# Nanobody variants against a phage tail assembly protein

The target is a phage tail assembly protein from Acetobacteraceae.

Target sequence: MTHGPSDSDLMVVLDSSPNDCEIVREKSGEMLIRLDPPINGETHLTLKEPTVYQVKQAADVIGQRASSESVYDSQISLVSLVAGCSSELVNQMPTRKLDEAVAYVCSFEDNARRDMMDPDALDKIDLSLEKIIVFPKQIEGGGRSFSEMKLREPEVKERRRFKAAESGGSMSSIMRGEIQLVQDVSGWHPAAIMRMPISKFAEASDYLTGFFLGGQKTGKASPSI

Starting nanobody, numbered sequentially: QVQLVESGGGLVQAGGSLRLSCAASERTFRYSNLGWFRQAPGKEREFVAAISWISDSADYADSVKGRFTISRDNNKNTISLQMNSLKPEDTAVYYCAAGKSFMSLLLYKGIDHWGQGTQVTVSS

The predicted pose of the binder on its target:
């Protein structure tokens, strides 16, 4: 009189064990997150590099002040926008799967941004007279197509407008400042900037704001204020 | 390796004040996005305050605004968190952190540079 599970039942349990979000990354940089059991009939979410628009929307959700609630709402908004699913579906995800999803989508900007905690960071600042960022897939905006972004050192007027735009200190205002600066220097239509991959935008913003660090390479200081 | 080192934690009476400091080994500290986070026992680590290297303005969690002030001292290569009107619910380990993007810092993701933490205990 044994009521223990069969070997087959045990193998089913082992197969249905919750997997982490370690789904094999696609060759194109997409991540599949398995939903087991399914949520609202969905068995997977597909995550890819966010656009500037998607990150800006998530930044706006944080609003005037960060809080535990607005941070969760921002995370849910970002993942739902990137995955093309409802925020309610994302809100039902296991906590650790949301954490891994957010970490993945945030990694695109983080990997493209310079690391100022790197001891060699100031030596690596790109102060070239011109930077060209190439877009393998054209970016559409304002009835135009854009395949490259040409950047140069910002003018004083452009730096002042950047400072005015980001003066609120919130995530939303900082990103508004960066968008303004990229728009001012590149001459791109704002809709095209909003459709950029976030990593390309981070590359552009870091080049432009690098001039705000001034000639501090190799220990030489210059007045930057 | 770059290190963030917190100091200034301790035991304090409710209504009291503490000042936390975070020092970095790198002179590029002034060009980093920096923040304070805290974790109470049995709770998730939560955002407290941040300051962007681009902006001198700061952002605060709702629970601490008006009581806590983050500040940057580029001459000493430090940031500080002045904590006034402390409450028992402020009891936590406080962490200094640096992030490459301000968004990731606020979302508490992808942060590669954490301090070891300093305990703050507020007695009633």
């Amino acid at each position: 009189m044994t009521h223990g599970p069969s070997d087959s039942d045990l193998m089913v349990v082992l197969d249905s064990s919750p997997n982490d979000c370690e789904i094999v990354r696609e060759k194109s940089g997409e991540m599949l997150i398995r939903l087991d059991p399914p949520i609202n009939g969905e068995t997977h979410l597909t995550l890819k590099e966010p656009t500037v628009y998607q990150v800006k929307q998530a930044a706006d959700v944080i609003g005037q002040r960060a809080s535990s609630e607005s941070v969760y709402d921002s995370q849910i908004s970002l993942v739902s926008l990137v995955a093309g699913c409802s925020s309610e579906l994302v809100n039902q995800m296991p906590t650790r799967k949301l954490d891994e999803a957010v970490a993945y989508v945030c990694s695109f900007e983080d990997n493209a941004r310079r690391d100022m905690m790197d001891p060699d960071a100031l030596d690596k600042i790109d102060l070239s007279l011109e930077k060209i960022i190439v877009f393998p897939k054209q970016i559409e905006g304002g009835g135009r197509s854009f395949s490259e972004m040409k950047l140069r050192e910002p003018e004083v007027k452009e730096r002042r407008r950047f400072k005015a735009a980001e003066s609120g200190g919130s995530m939303s205002s900082i990103m508004r400042g960066e968008i303004q600066l990229v728009q001012d220097v590149s001459g791109w239509h704002p809709a095209a900037i909003m459709r950029m991959p976030i990593s390309k935008f981070a590359e552009a913003s870091d080049y432009l704001t690098g001039f705000f660090l001034g000639g501090q390479k190799t220990g030489k200081a210059s007045p930057s204020i | 390796q770059v290190q963030l080192v917190e100091s200034g934690g301790g035991l304090v009476q409710a209504g009291g004040s503490l000042r936390l400091s975070c020092a970095a080994s790198e002179r590029t500290f002034r060009y980093s996005n920096l923040g304070w986070f805290r974790q109470a026992p049995g709770k998730e680590r939560e955002f407290v305050a941040a300051i962007s290297w681009i902006s001198d303005s700061a952002d605060y969690a709702d629970s601490v605004k008006g009581r806590f002030t983050i500040s940057r001292d580029n001459n000493k290569n430090t940031i500080s968190l002045q904590m006034n009107s402390l409450k028992p619910e402020d009891t936590a380990v406080y962490y200094c952190a640096a992030g490459k993007s301000f968004m990731s810092l606020l979302l508490y993701k992808g942060i590669d540079h954490w301090g070891q933490g300093t305990q703050v205990t507020v007695s009633s």

All structures and effects on binding are computed rather than measured, and reflect how a structure prediction model judges the interface.

## Variant 1

The binder takes tryptophan in place of Asp56, asparagine in place of Asp59 and asparagine in place of Phe102. In CDR2, Asp56 has no steady contact and Asp59 grazes the target around Arg65 and Gly169. In CDR3, Phe102 packs against target Met171 and Ile174.

Predicted status: affinity greatly diminished versus the starting design, which remains the baseline. No reliable pose emerges. Putting a polar amide on a hydrophobic patch at 102 is a plausible cause, though not an isolated one.

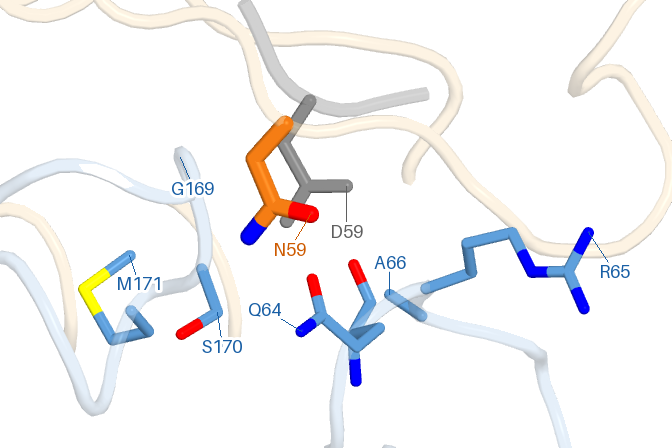
Asparagine in place of Asp59 near target Arg65, Gly169 and Met171, with the old side chain gray, the new one orange and target residues blue. In every panel, a dashed line is a polar contact in that particular model; the text goes by what most predictions agree on, which may be fewer bonds.

## Variant 2

This variant has lysine in place of Arg27, glycine in place of Ile54 and proline in place of Lys109. Arg27 brushes target Leu122. Ile54 rests on target Phe162 and hydrogen-bonds through its backbone to Lys163, while Lys109 meets target Val102 and forms a salt bridge with Asp99.

The computed annotation is affinity-neutral, and the baseline stays. Lys27 and Pro109 have no steady contacts, Gly54 only grazes the target, and binder Leu107 gains target Val71. The lost contacts seem dispensable here.

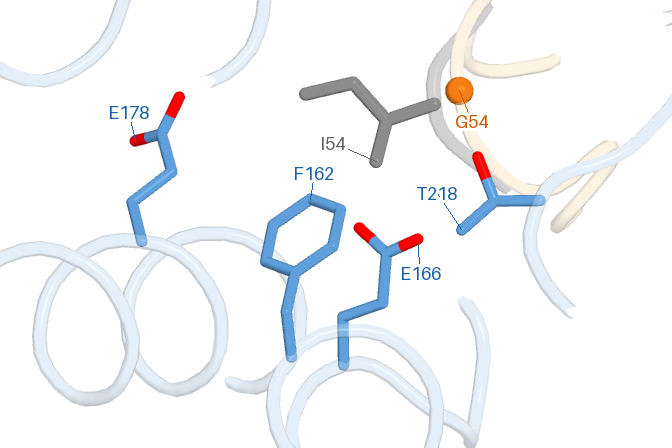
Glycine in place of Ile54, with target Phe162, Glu166 and Glu178.

## Variant 3

The sole replacement is aspartate in place of Lys100. This CDR3 lysine lies against target Asp110, Arg114 and Asp115 and hydrogen-bonds to the Asp110 backbone.

With it, the binder is predicted to underperform the baseline, which is kept. The pose changes, leaving Asp100 faintly touching target Met171. A negative charge is probably unwelcome beside the target's aspartates.

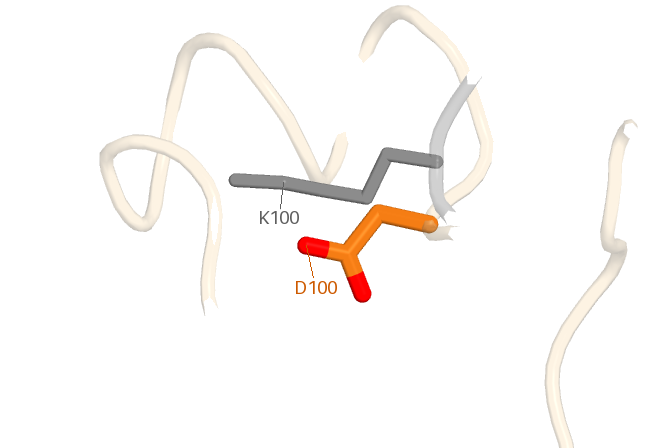
Aspartate in place of Lys100, with the binders superimposed and no target residue near enough to draw.

## Variant 4

Next come glycine in place of Ser32, aspartate in place of Ile54 and valine in place of Ser101. Ser32 skims target Met116 and Met117, and Ile54 sits on Phe162. Ser101 lies against target Glu109 and hydrogen-bonds to Asp110.

Predicted status: affinity sharply diminished, so the baseline stands. The model finds no convincing pose. Valine lacks serine's hydrogen-bonding hydroxyl, and Asp54 would bring negative charge near target glutamates; either could contribute.

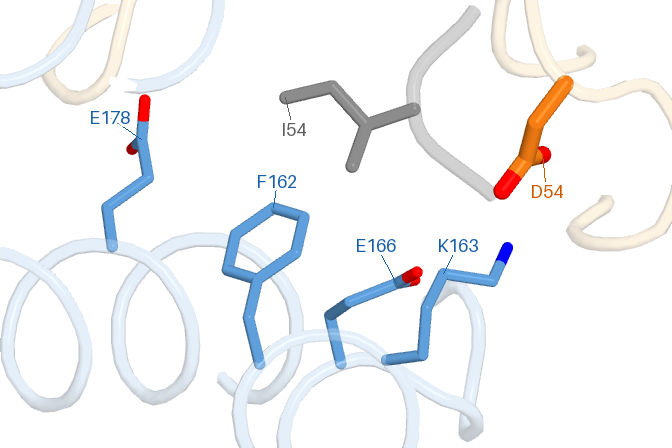
Aspartate in place of Ile54, overlaid on the earlier pose beside target Phe162, Lys163, Glu166 and Glu178.

## Variant 5

The replacements are glutamine in place of Ile54, tyrosine in place of Ser55 and proline in place of Ala98. Ile54 contacts target Phe162 and Lys163, Ser55 hydrogen-bonds to Glu166, and Ala98 touches Met117.

The set is annotated as affinity-neutral in the prediction and is not adopted. Gln54 makes only glancing contact, while Tyr55 settles on target Gly169 and Ile174. Pro98 keeps target Met117, though binder His113 loses it. The new aromatic packing may offset the losses.

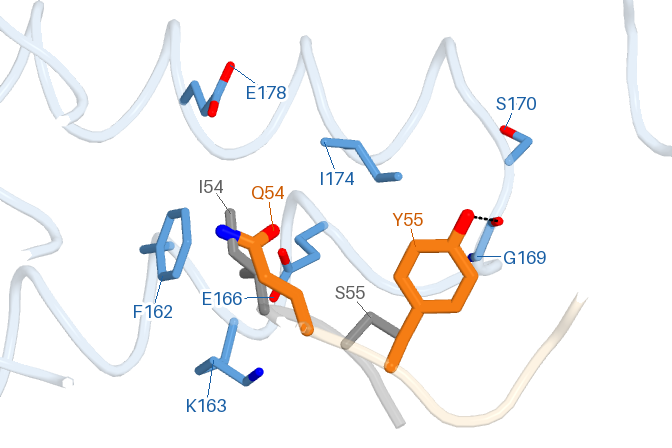
Glutamine in place of Ile54 and tyrosine in place of Ser55, near target Phe162, Glu166, Gly169 and Ile174.

## Variant 6

Here the binder has serine in place of Arg27, arginine in place of Ser101 and tryptophan in place of Leu106. Arg27 lightly touches target Leu122, Ser101 hydrogen-bonds to Asp110, and Leu106 packs against Ile62 and Met171.

With these in place, the binder is expected to fall far short of the baseline, which stays. No dependable pose forms. Arginine may be too large for the serine's site despite its complementary charge, but the other replacements could share responsibility.

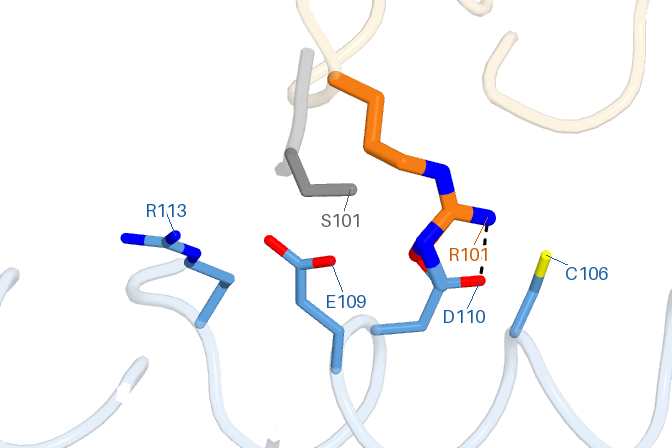
Arginine in place of Ser101, with target Cys106, Glu109, Asp110 and Arg113.

## Variant 7

This variant carries only serine in place of Gly110, a CDR3 residue that just reaches target Asp110.

Predicted status: affinity retained, with the baseline unchanged. Ser110 brushes target Ala103, Cys106 and Asp110. There seems to be room for a small side chain, but it finds no firm partner.

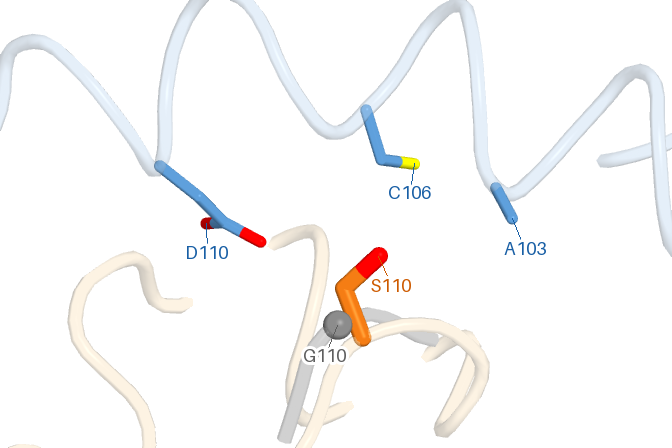
Serine in place of Gly110, near target Ala103, Cys106 and Asp110.

## Variant 8

The binder receives arginine in place of Tyr31, histidine in place of Ser52 and tyrosine in place of Lys109. Tyr31, in CDR1, lies on target Met116, Leu122, Leu213 and Gln216. Ser52 grazes target Ile174, and Lys109 contacts Asp99 and Val102.

Computed annotation: affinity-reducing, so none is kept. Arg31 hydrogen-bonds to target Gln216 and the Leu213 backbone but leaves Leu122. His52 packs on target Ile174, Tyr109 on Ala103, and binder Ile54 gains Thr209. The new hydrogen bonds may not repay removing a ring from a largely hydrophobic site.

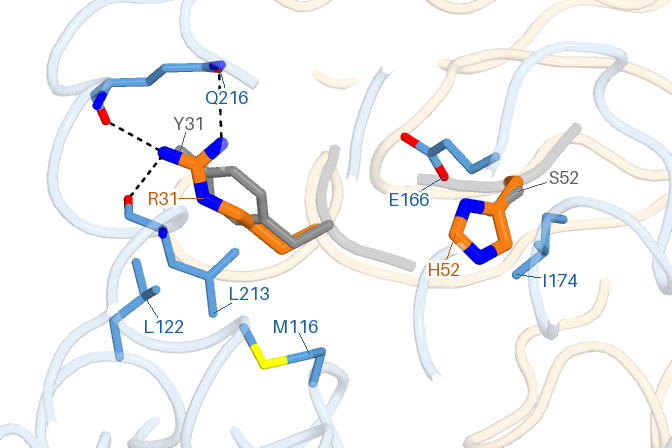
Arginine in place of Tyr31 and histidine in place of Ser52, with target Met116, Leu122, Ile174, Leu213 and Gln216.

## Variant 9

The single replacement is tyrosine in place of Leu106, which sits in CDR3 against target Ile62 and Met171.

With tyrosine there, the binder is predicted to outbind the baseline and becomes the new one. Tyr106 has the same partners as leucine, so contact identity does not explain the gain. Its broader ring may cover them better.

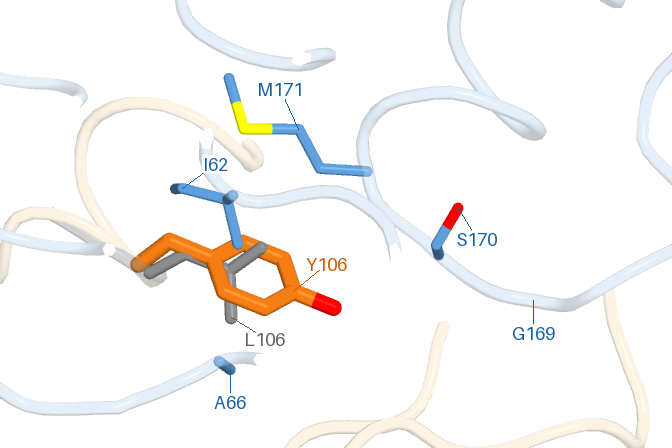
Tyrosine in place of Leu106, among target Ile62, Ala66, Gly169 and Met171.

## Variant 10

This set is phenylalanine in place of Tyr106, arginine in place of Tyr108 and tyrosine in place of His113. Tyr106 rests on target Ile62 and Met171, and Tyr108 skims Val71. His113 hydrogen-bonds to target Asp115 and touches Met117.

Predicted status: affinity diminished, and the baseline holds. Phe106 adds target Ala66, Arg108 still skims Val71, and Tyr113 preserves histidine's contacts. Binder Asp62 loses target Ser67. The missing hydroxyl at 106 might matter, but the contacts give no clear explanation.

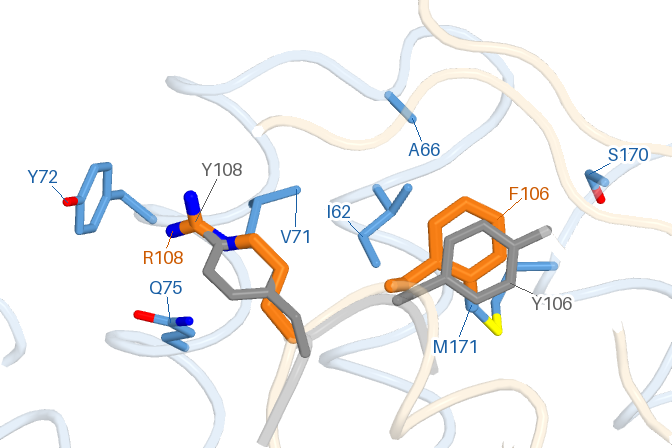
Phenylalanine in place of Tyr106 and arginine in place of Tyr108, near target Ile62, Ala66, Val71 and Met171.

## Variant 11

The binder takes phenylalanine in place of Tyr31, arginine in place of Ser57 and tryptophan in place of Tyr106. Tyr31 covers target Met116, Leu122 and Leu213, Ser57 touches Gly168, and Tyr106 meets Ile62 and Met171.

The predicted annotation is affinity-reducing, leaving the baseline as it is. Phe31 loses target Leu122, Arg57 moves to Ser167 and Gly169, and Trp106 keeps tyrosine's partners. Shorter reach at 31 or added bulk at the other positions could be responsible.

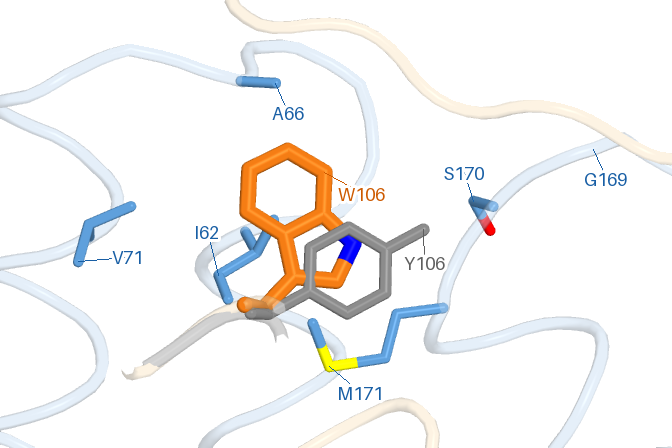
Tryptophan in place of Tyr106, with target Ile62, Ala66, Val71 and Met171.

## Variant 12

This variant combines arginine in place of Tyr31, glycine in place of Ile54 and leucine in place of Tyr106. The outgoing side chains pack on the target around Leu122, Phe162 and Ile62, respectively.

So altered, the binder is modelled as greatly underperforming the baseline, which is retained. The pose shifts: Arg31 loses target Leu122, Gly54 loses Phe162, and binder Met103 leaves Val55. Leu106 keeps its partners, and binder Arg27 gains a salt bridge to target Asp123. Undoing the favorable tyrosine at 106 while thinning other packing probably adds up.

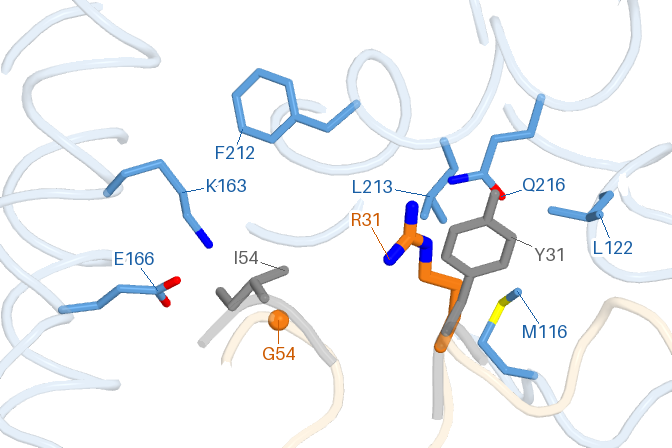
Arginine in place of Tyr31 and glycine in place of Ile54, with target Met116, Leu122, Lys163 and Leu213.

## Variant 13

CDR2 receives arginine in place of Ser52, threonine in place of Ser55 and alanine in place of Ser57. These serines respectively graze target Ile174, hydrogen-bond to Glu166 and touch Gly168.

Predicted status: affinity improved, and all three enter the baseline. Arg52 forms salt bridges with target Glu166 and Glu178 and lies along Ile174. Thr55 keeps the hydrogen bond while adding packing on target Phe162 and Lys163, and Ala57 makes little contact. Elsewhere, binder Asp62 gains a salt bridge to target Arg65, while Ile54 loses its backbone hydrogen bond. Charge pairing and closer packing likely help, though no replacement is tested alone.

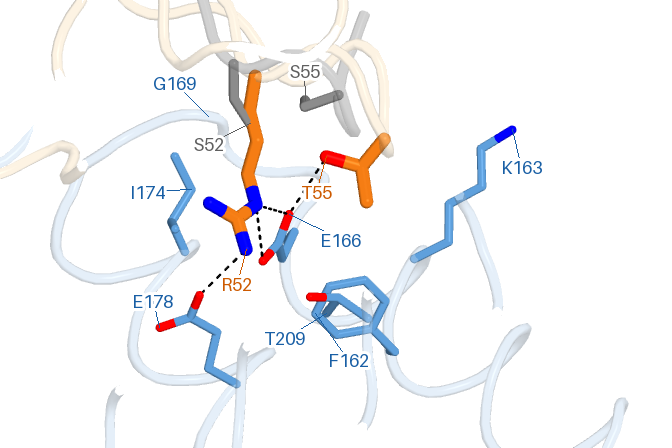
Threonine in place of Ser55 and arginine in place of Ser52, with target Phe162, Lys163, Glu166, Ile174 and Glu178.

## Variant 14

The replacements are glycine in place of Arg27, valine in place of Leu107 and alanine in place of Gly110. Leu107 packs against target Gln75 and Val102, while Arg27 and Gly110 merely brush Leu122 and Asp110, respectively.

Computed annotation: strongly affinity-reducing, so the baseline stays. Val107 and Ala110 keep the old partners, and Gly27 has none. Neighboring binder Thr28 loses target Leu122 and its hydrogen bonds to the Met116 and Asp118 backbones. Glycine may loosen CDR1, although the cause is not isolated.

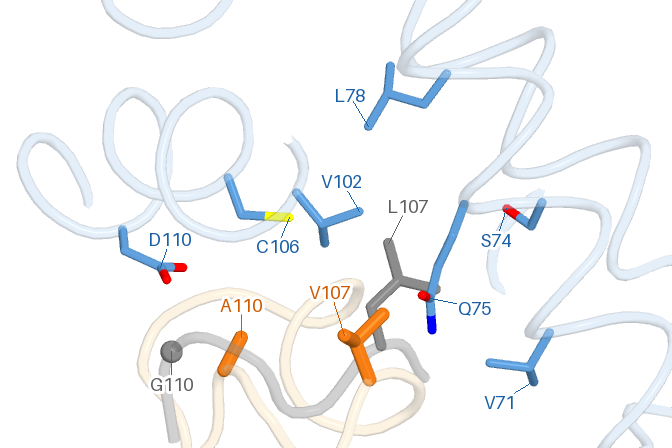
Valine in place of Leu107 and alanine in place of Gly110, near target Gln75, Val102, Cys106 and Asp110.

## Variant 15

Here the binder has alanine in place of Ser32, methionine in place of Phe102 and valine in place of Lys109. Ser32 skims target Met116 and Met117, and Phe102 rests on Ile174. Lys109 pairs with target Asp99 and touches Val102 and Ala103.

With these in place, the binder is expected to outbind the baseline, and all three carry forward. Ala32 stays peripheral, Met102 reaches target Met171 as well as Ile174, and Val109 sits on Val102, Ala103 and Cys106. Binder Met103 gains target Val55 and Ala59. Better hydrophobic fit across CDR3 may outweigh the lost salt bridge.

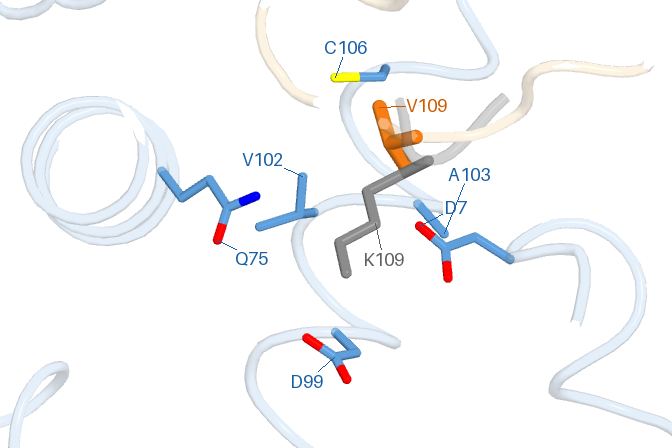
Valine in place of Lys109, with target Asp99, Val102, Ala103 and Cys106.

## Variant 16

This variant has leucine in place of Phe29, serine in place of Thr55 and phenylalanine in place of Leu107. Phe29 touches target Met117, and Thr55 contacts Phe162, Lys163 and Glu166. Leu107 packs on target Ile62 and Gln75, with a backbone hydrogen bond to the latter.

Predicted status: affinity diminished, and the baseline is kept. Leu29 has no steady contact, and Ser55 retains only target Glu166. Phe107 spreads from target Val71 to Cys106 but loses Ile62 and the hydrogen bond, while binder Met103 leaves Val55 and Ile62. The ring may displace its neighbor, compounding the packing lost at 29 and 55.

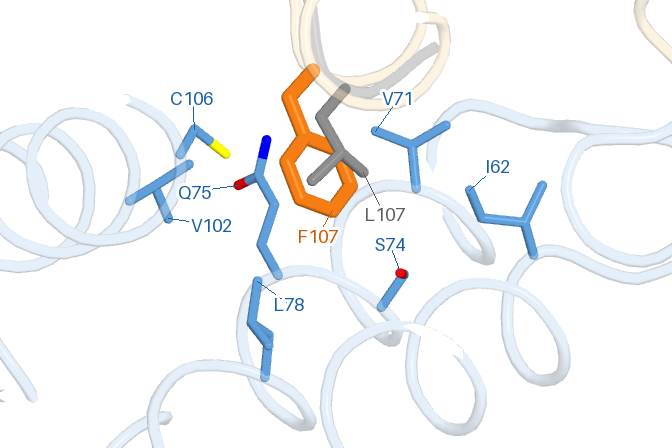
Phenylalanine in place of Leu107, among target Ile62, Val71, Gln75, Val102 and Cys106.

## The resulting design

Variant 15 is the best overall, with a confidently modelled interface and far better predicted binding than the start. It carries Ala32, Arg52, Thr55, Ala57, Met102, Tyr106 and Val109.

Final sequence: QVQLVESGGGLVQAGGSLRLSCAASERTFRYANLGWFRQAPGKEREFVAAIRWITDAADYADSVKGRFTISRDNNKNTISLQMNSLKPEDTAVYYCAAGKSMMSLYLYVGIDHWGQGTQVTVSS

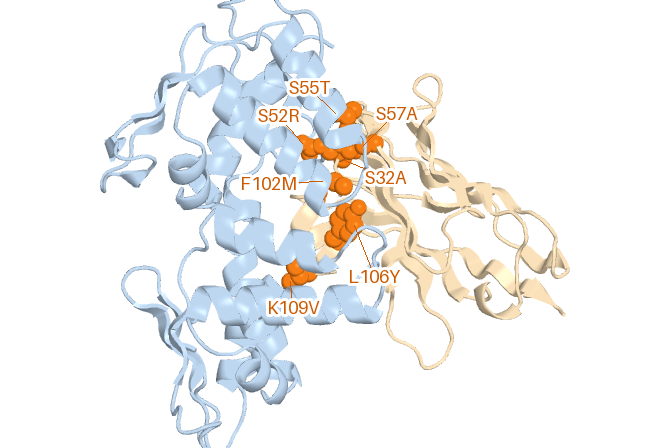
The final complex, with the target pale blue, the binder pale orange and side chains differing from the start as orange spheres.

## What this target wants

The predictions favor a hydrophobic CDR3: Met102 and Met103 around target Met171, Leu107 against Ile62 and Gln75, and compact Val109 on the helix bearing Val102. Tyrosine at 106 is the only improvement shown in isolation. In the final model it packs on target Ile62, Ala66 and Met171 and hydrogen-bonds to the Gly169 backbone.

Acidic target patches appear to suit positive or hydroxyl-bearing partners: binder Lys100, Ser101 and Ser104 at Asp110, and Arg52 and Thr55 at Glu166. In CDR1, the models favor keeping Thr28, Phe29 and Tyr31 against the target surface formed by Met116, Met117 and Leu122.

The clearest thing to avoid is aspartate at 100. Replacing Tyr31, Ser101 or Leu107, or putting asparagine at 102, aspartate at 54 or glycine at 27, also accompanies weaker predicted binding, though always alongside other replacements.